The binder covers a mixed surface on a response regulator receiver domain-containing protein from Spirosoma. Aromatic and aliphatic side chains form a hydrophobic patch across helices and a loop, bordered by several aspartates and a lysine.

Target sequence: MEDFTTPTVWLVDDDEDDQQFICSAFLNGDPSIHIRTLDDGEELLPALANCEQLPRLILLDINMPRQNGFETLEALRNSPAFAHLPVIMLTTSSADEDRQRSLRLGANQFMTKPLSYEQLRQMAHALSEQWALI

Starting minibinder, 73 residues: SYEGILEKKFKNMEEFLEYLYELVDDEGDLLADSYFIRRNFKLWTERNGYGGEEHAEERKRLLDKYIKRLENR

Backbone model:
């Protein structure tokens, strides 16, 4: 089944609560948005290889237990079939070193998870507009 | 305003959670919801020596306690 009418965002994050809050924030602004969640970086490439519609945007956490976000980003950028996919690192880290490393590895943006839900909703709205997810 | 929250010092994790639970904005409205408490507690514990494995069970117990208090408020 192909769904060319609704863009898909993939969220790669091992924290079930963060998955729920981030998805809620996106759906609050647009109930029709499609979000797919993956629980660890190691799941990303297999899921991409088996999906019928590539994501328009990948939101990638850094701190994951089996394959962290840096390892995942590097693997993605080294895969010719998927190296072009947009990736935003969305993480609890605000360290400049993590930001610089993310950008060197080929992230499109680096964003720190906001401290309040209101800010999270505002971020989700801005991303939805920026990436034409609605 | 959320500035300075993570820099505050407390006797223990429970006193920090109580602070978050009671925190209000400039208009007197409570700031605490589930997201706010989880995010700020995680970051504060990491910065204040409570982020390690030796504290993991206590972090979970206290967090669950305060999330349940929020649900009943």
């Amino acid at each position: 089944m192909e769904d060319f009418t609704t863009p898909t965002v993939w969220l790669v994050d091992d924290d079930e609560d963060d998955q729920q809050f981030i998805c809620s924030a996106f759906l609050n602004g647009d109930p029709s948005i499609h979000i797919r969640t993956l629980d660890d970086g190691e799941e990303l490439l297999p899921a991409l290889a088996n999906c019928e519609q590539l994501p328009r945007l990948i939101l990638l956490d850094i701190n994951m237990p089996r394959q962290n976000g840096f390892e995942t980003l590097e693997a993605l950028r080294n895969s010719p079939a998927f190296a072009h996919l947009p990736v935003i690192m969305l993480t609890t880290s605000s360290a400049d070193e993590d930001r610089q490393r993310s950008l060197r590895l080929g992230a499109n943006q680096f964003m720190t998870k906001p401290l309040s839900y209101e800010q999270l909703r505002q971020m989700a709205h801005a991303l939805s507009e920026q990436w034409a997810l609605i | 305003s959320y500035e300075g929250i993570l820099e505050k010092k407390f006797k223990n994790m429970e006193e920090f959670l109580e602070y978050l639970y009671e925190l209000v904005d400039d208009e007197g409205d409570l700031l605490a919801d589930s997201y706010f408490i989880r995010r700020n507690f995680k970051l504060w514990t990491e910065r204040n020596g409570y982020g390690g494995e030796e504290h993991a069970e206590e972090r979970k117990r206290l967090l669950d306690k305060y999330i349940k208090r929020l649900e009943n408020r």

The binder meets this surface mainly through its second helix. Its Tyr35 lies against the hydrophobic patch, while its Arg38 and Arg39 form salt bridges with target Asp17 and Asp18, respectively. All structures and binding outcomes here are computational estimates, and none has been measured. Each round makes one swap in the parent sequence, meaning the best design up to that point.

## Round 1: Ser34Met

Ser34Met is predicted to destabilize the complex severely. Binder Ser34, on the second helix, rests against target Phe21, and with methionine there the model finds no reliable binding mode. The longer side chain may not fit beside the ring. Serine stays.

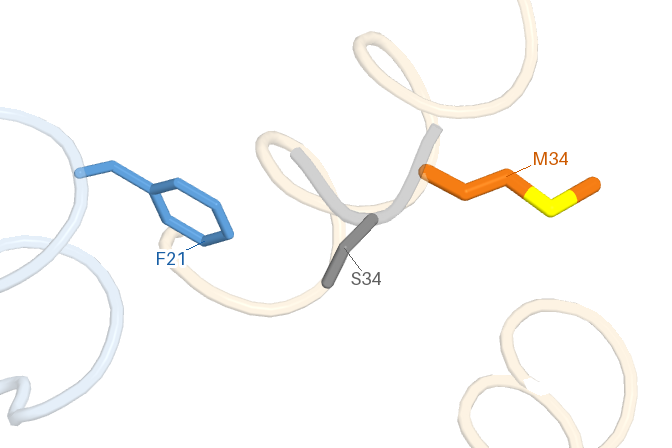
Ser34Met overlaid on the parent pose beside target Phe21, with the old side chain gray, the new one orange and target residues blue. Each close-up shows one of several predicted models, with close polar atoms joined by dashes; some don't hold up in repeat predictions, and the text doesn't count them.

## Round 2: Phe36Leu

The Phe36Leu variant is expected to be a stronger binder and becomes the parent sequence. Phenylalanine lies against target Ser116, whereas leucine only grazes target Leu115. Nearby on the helix, binder Leu31 gains contact with target Phe21 and Tyr117, and binder Ala32 with Tyr117. Binder Tyr2 leaves target Gln119, and binder Asn40 loses its hydrogen bond to the Leu115 backbone. Less bulk may let the helix settle against the aromatic residues.

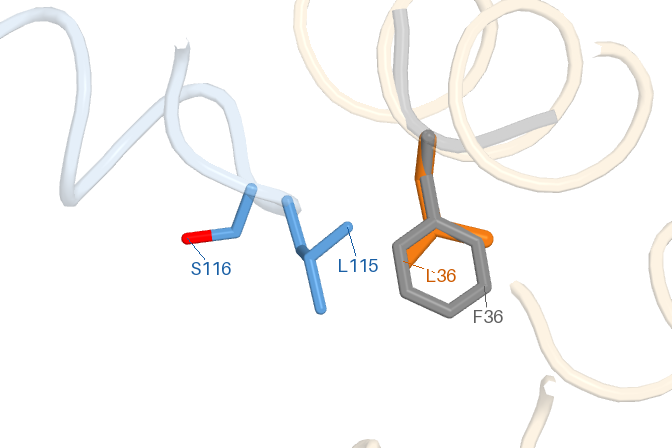
Phe36Leu with target Leu115 and Ser116.

## Round 3: Tyr35Trp

With Tyr35Trp, the design is far less likely to bind, by the model. The binder's tyrosine contacts target Phe21, Pro114, Leu115, Ser116, Tyr117 and Leu120, and hydrogen bonds to the Pro114 backbone. The tryptophan variant cannot be placed with confidence, perhaps because the larger indole cannot reproduce that fit, and it is dropped.

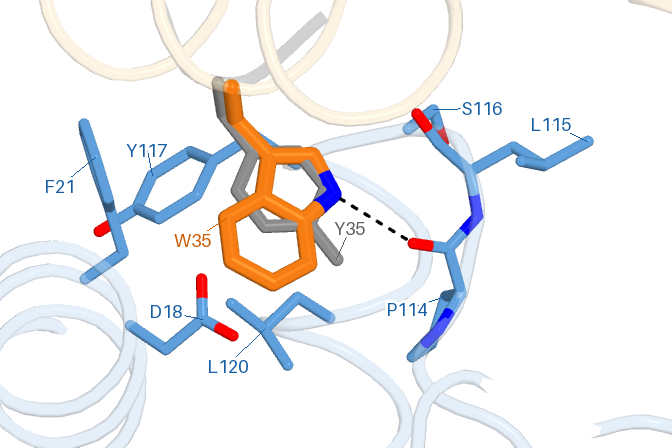
Tyr35Trp among target residues including Phe21, Pro114 and Tyr117.

## Round 4: Ser34Met

Ser34Met, now made alongside Leu36, is again expected to give a much weaker binder and is discarded. The serine's contact with target Phe21 gives way to an uncertain docking, suggesting that Leu36 has opened no room for methionine.

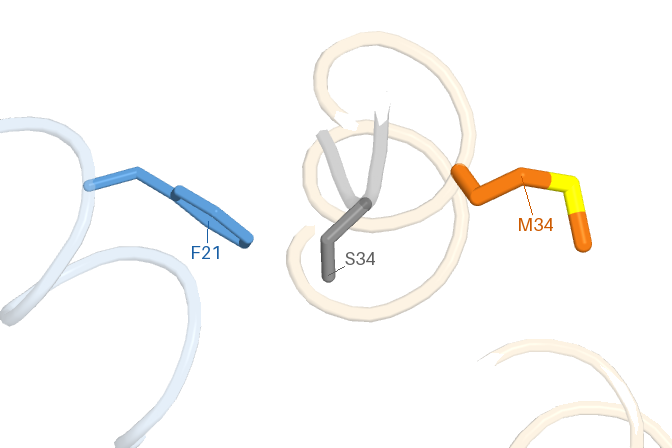
Ser34Met superimposed on the parent pose, with target Phe21.

## Round 5: Ser34Ala

Ser34Ala is predicted to destabilize the complex greatly, so serine remains next to target Phe21. No dependable pose emerges, and crowding cannot explain this for so small a residue. The serine hydroxyl may matter, although the contacts reveal no partner for it on the target.

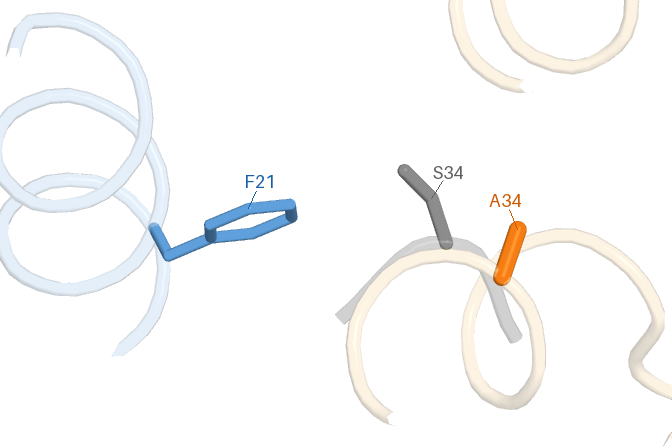
Ser34Ala laid onto the parent pose next to target Phe21.

## Round 6: Tyr35Phe

By the model, Tyr35Phe makes binding much less likely, and the swap is not kept. Phenylalanine retains the ring but lacks the hydroxyl, and the binder no longer has a well-defined placement. This suggests that the hydrogen bond to the backbone of target Pro114 helps hold the ring in the hydrophobic patch.

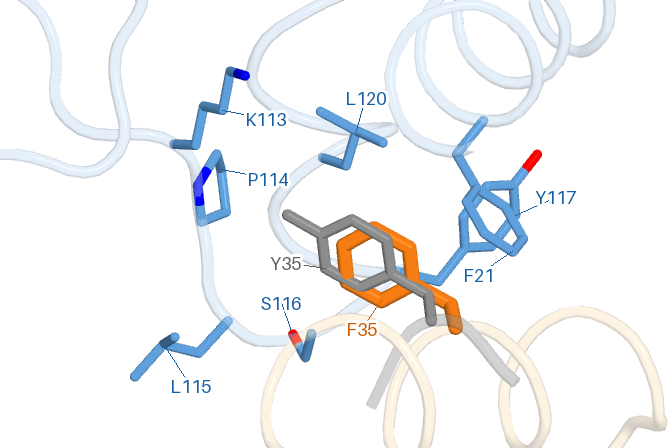
Tyr35Phe with target Phe21, Leu120 and Lys113 through Tyr117.

## Round 7: Arg39Gln

Arg39Gln is predicted to stabilize the complex and is carried forward. In the parent sequence, this helical arginine lies against target Lys113 and Leu115, while glutamine brushes those residues and target Asp18, Thr92 and Pro114. Binder Lys42 gains a salt bridge to Asp18, binder Leu6 meets Leu115, and binder Asn40 recovers its bond to the Leu115 backbone. A neutral side chain plausibly relieves repulsion from Lys113 and leaves Asp18 available to Lys42.

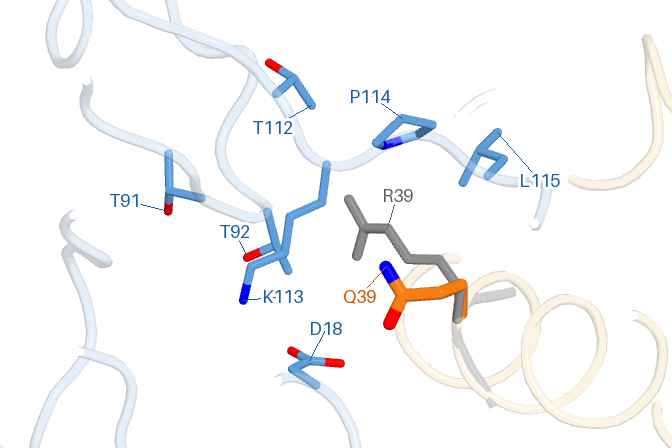
Arg39Gln with target residues including Asp18, Lys113 and Leu115.

## Round 8: Leu31Phe

Leu31Phe leaves the predicted stability about the same, and leucine is retained. Both side chains reach from the second helix to target Phe21 and Tyr117. Phenylalanine also meets target Ser24, but the added contact brings no evident benefit.

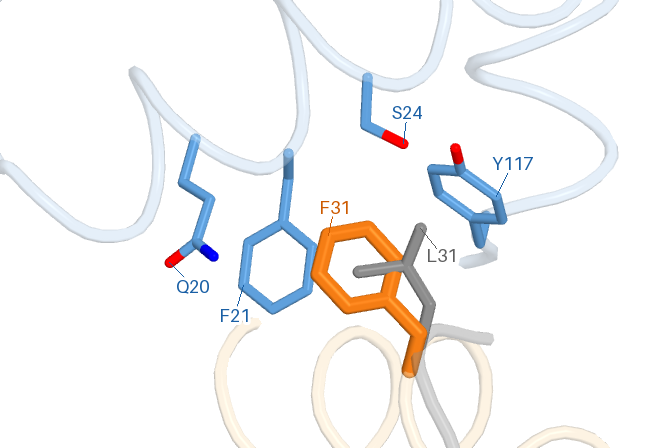
Leu31Phe with target Gln20, Phe21, Ser24 and Tyr117.

## Round 9: Lys42Ala

A weaker binder is expected from Lys42Ala. From the second helix, the binder's lysine forms salt bridges with target Asp15 and Asp18, whereas alanine makes no persistent contact. Losing the positive charge opposite this acidic pair is the likely cost, and lysine stays.

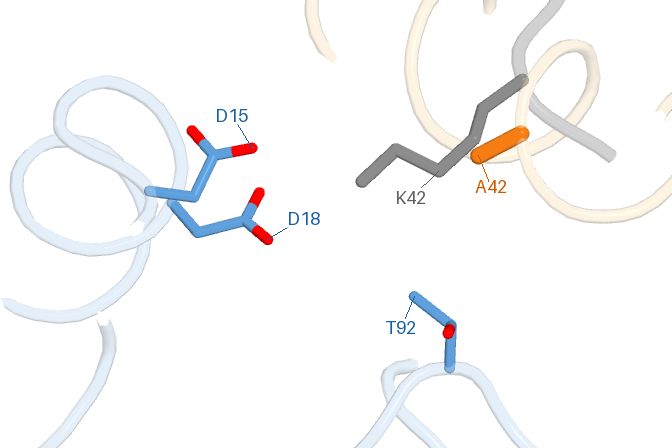
Lys42Ala with target Asp15, Asp18 and Thr92.

## Round 10: Leu31Ile

The Leu31Ile variant is about as likely to bind as the parent sequence, by the model, and is not adopted. Isoleucine preserves the contacts with target Phe21 and Tyr117, and binder Tyr2 picks up target Ser116. Position 31 seems to accept hydrophobic side chains of several shapes.

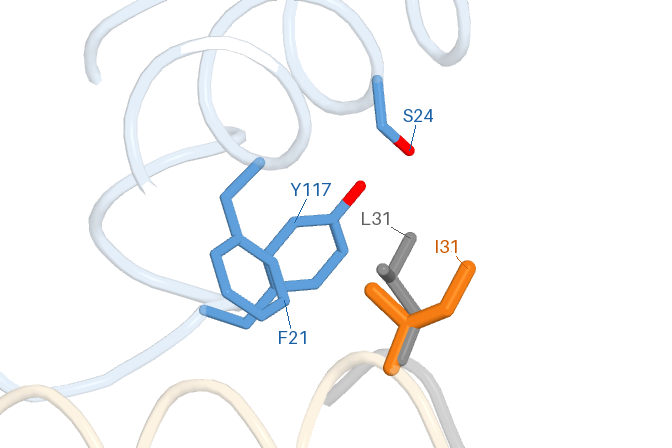
Leu31Ile with target Phe21, Ser24 and Tyr117.

## Round 11: Tyr35Ala

Tyr35Ala is predicted to destabilize the complex sharply and is set aside. Alanine removes both the ring that lies against the hydrophobic patch and the hydroxyl available to target Pro114. The model cannot settle on a pose, consistent with the loss of an anchor.

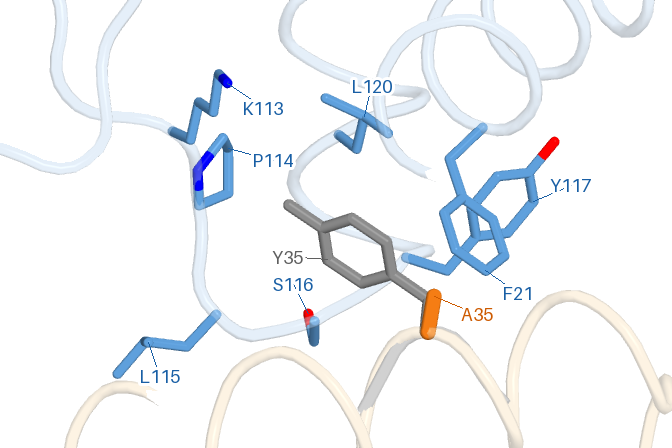
Tyr35Ala overlaid on the parent pose, with target residues including Phe21, Pro114 and Leu120.

## Round 12: Leu43Val

Leu43Val is expected to give a much stronger binder and enters the parent sequence. Leucine, on the binder's second helix, presses against target Leu115, which valine only skims. Binder Gln39 meanwhile gains a hydrogen bond to target Asp18. The shorter side chain may let the helix seat better, though the contacts only partly explain so large a gain.

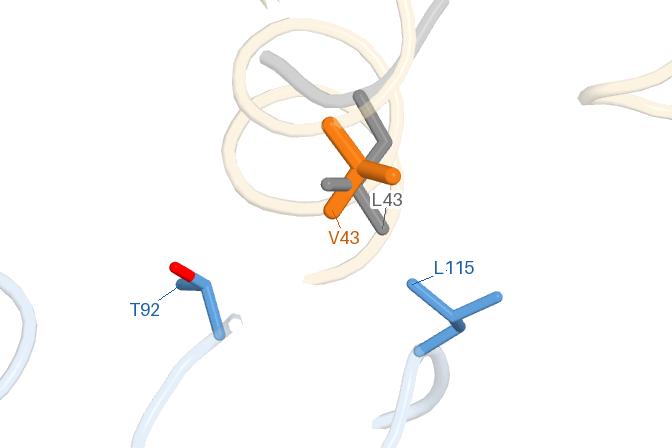
Leu43Val with target Thr92 and Leu115.

## Round 13: Ala32Gly

Ala32Gly makes the design less likely to bind, by the model, so alanine is kept. Its methyl group sits against target Tyr117, which glycine hardly reaches. Both the reduced packing and glycine's tendency to loosen a helix could contribute.

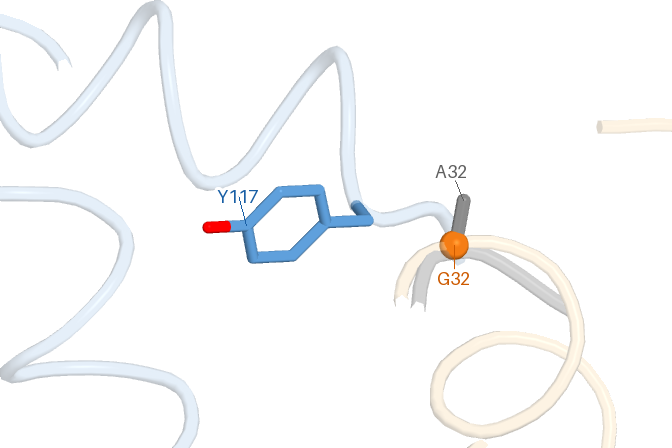
Ala32Gly beside target Tyr117.

## Round 14: Ala32Tyr

With Ala32Tyr, a far weaker binder is expected, and the parent sequence stands. Alanine's contact with target Tyr117 is lost, the binder shifts, and the new tyrosine finds no lasting partner. Together with the glycine result, this suggests a space suited to about one methyl group.

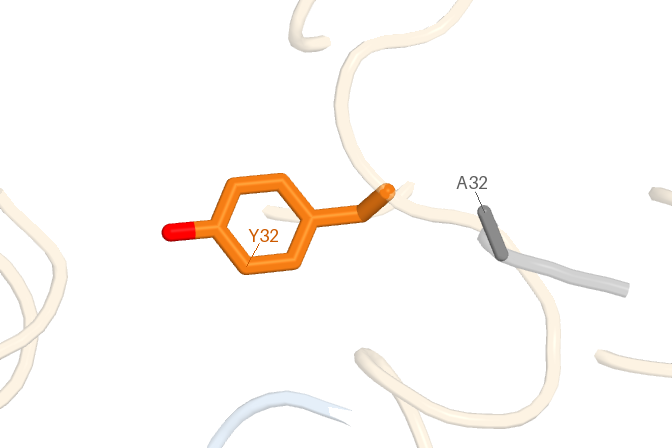
Ala32Tyr with the old binder laid onto the new pose and no target residue near enough to draw.

## Round 15: Gln39Asp

Gln39Asp is predicted to destabilize the complex strongly and is rejected. The binder's glutamine hydrogen bonds to target Asp18, while the aspartate variant has no trustworthy pose. A carboxylate cannot donate that bond and would probably repel Asp18.

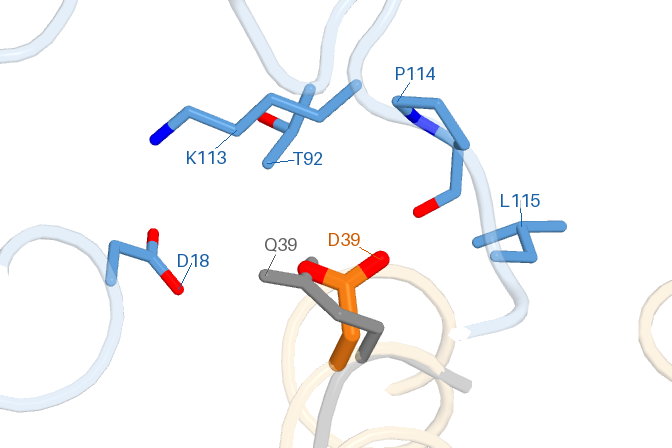
Gln39Asp with target residues including Asp18, Thr92 and Lys113.

## Round 16: Asp25Lys

The Asp25Lys variant is more likely to bind, by the model, and becomes the parent sequence. The position lies in a binder loop, where neither residue touches the target consistently, although binder Ser34 regains contact with target Phe21. The contacts offer no direct explanation. A longer-range benefit from making the binder less negative near an acidic target is possible.

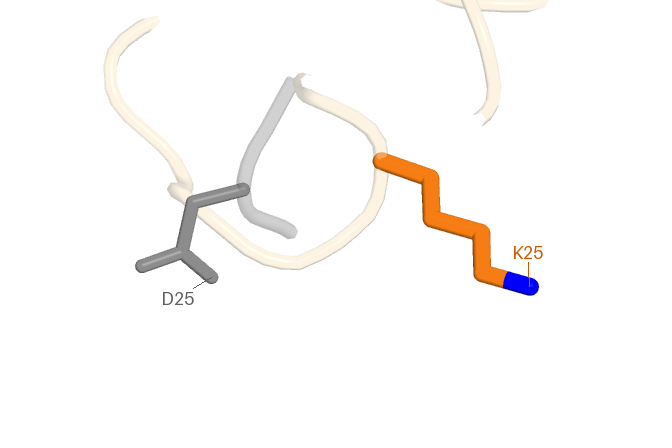
Asp25Lys with the old binder superimposed on the new pose and no target residue within drawing range.

## Round 17: Tyr35Ala

Made in the updated parent sequence, Tyr35Ala is again expected to yield a much weaker binder and is dropped. Tyrosine still spans the hydrophobic patch and bonds to target Pro114, and without it the docking is unresolved. The intervening swaps apparently cannot compensate.

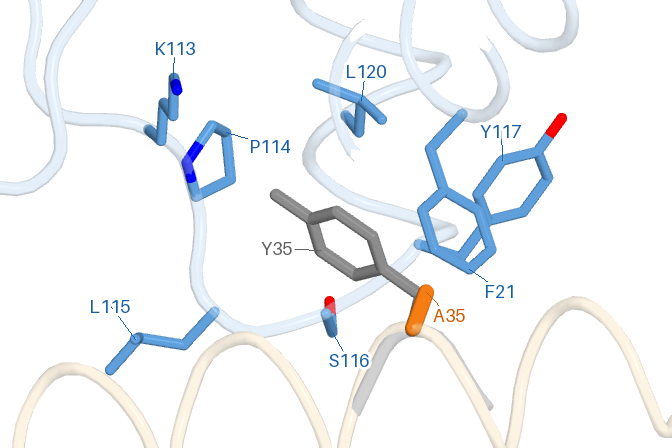
Tyr35Ala laid onto the parent pose, with target Phe21, Leu120 and Lys113 through Tyr117.

## Round 18: Arg47Asn

Predicted stability is essentially unchanged by Arg47Asn, and arginine stays. Lying late in the binder's second helix, it makes only glancing contact with target Ser94, and asparagine has no steady partner. The position appears peripheral.

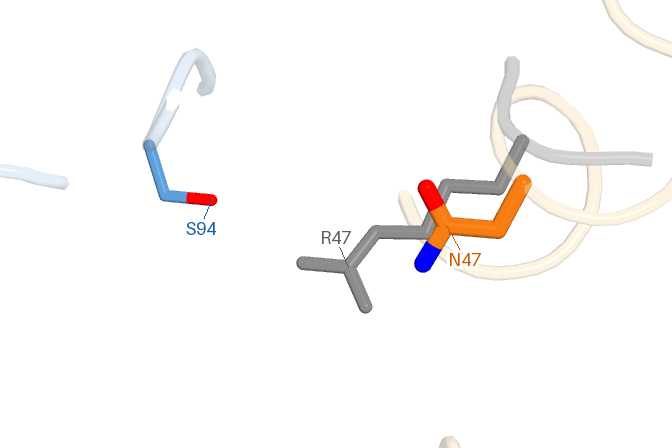
Arg47Asn with target Ser94.

## The resulting design

The best design of the series is Asp25Lys + Phe36Leu + Arg39Gln + Leu43Val, which has a confidently modelled interface and is expected to be a much stronger binder than the start.

Final sequence: SYEGILEKKFKNMEEFLEYLYELVKDEGDLLADSYLIRQNFKVWTERNGYGGEEHAEERKRLLDKYIKRLENR

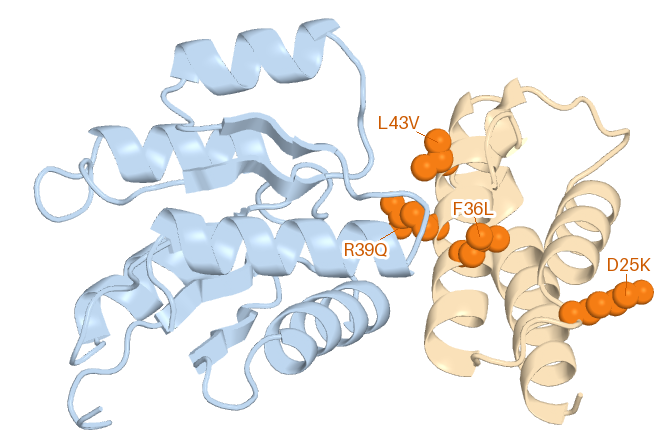
The whole final complex, with the target pale blue, the binder pale orange and side chains that differ from the start as orange spheres.

## What this target wants from a binder

The predictions favor a helix that sets Tyr35 against the target's hydrophobic patch, with a hydrogen bond to the backbone of target Pro114. Around target Phe21 and Tyr117, they favor serine at binder position 34, alanine at 32 and a hydrophobic residue at 31. Near target Leu115, which binder Leu6 and Asn40 also contact, the smaller Leu36 and Val43 fare better than their bulkier predecessors.

Along the acidic border, binder Arg38 pairs with target Asp17, though no swap tests it, and binder Lys42 pairs with target Asp15 and Asp18. Between them, neutral glutamine at position 39 is preferred to either arginine or aspartate. Away from the interface, lysine is preferred to aspartate at binder position 25. The predictions argue against replacing the binder's Tyr35 or Ser34 even conservatively, putting glycine or a large ring at 32, placing an acid at 39, or removing the lysine at 42.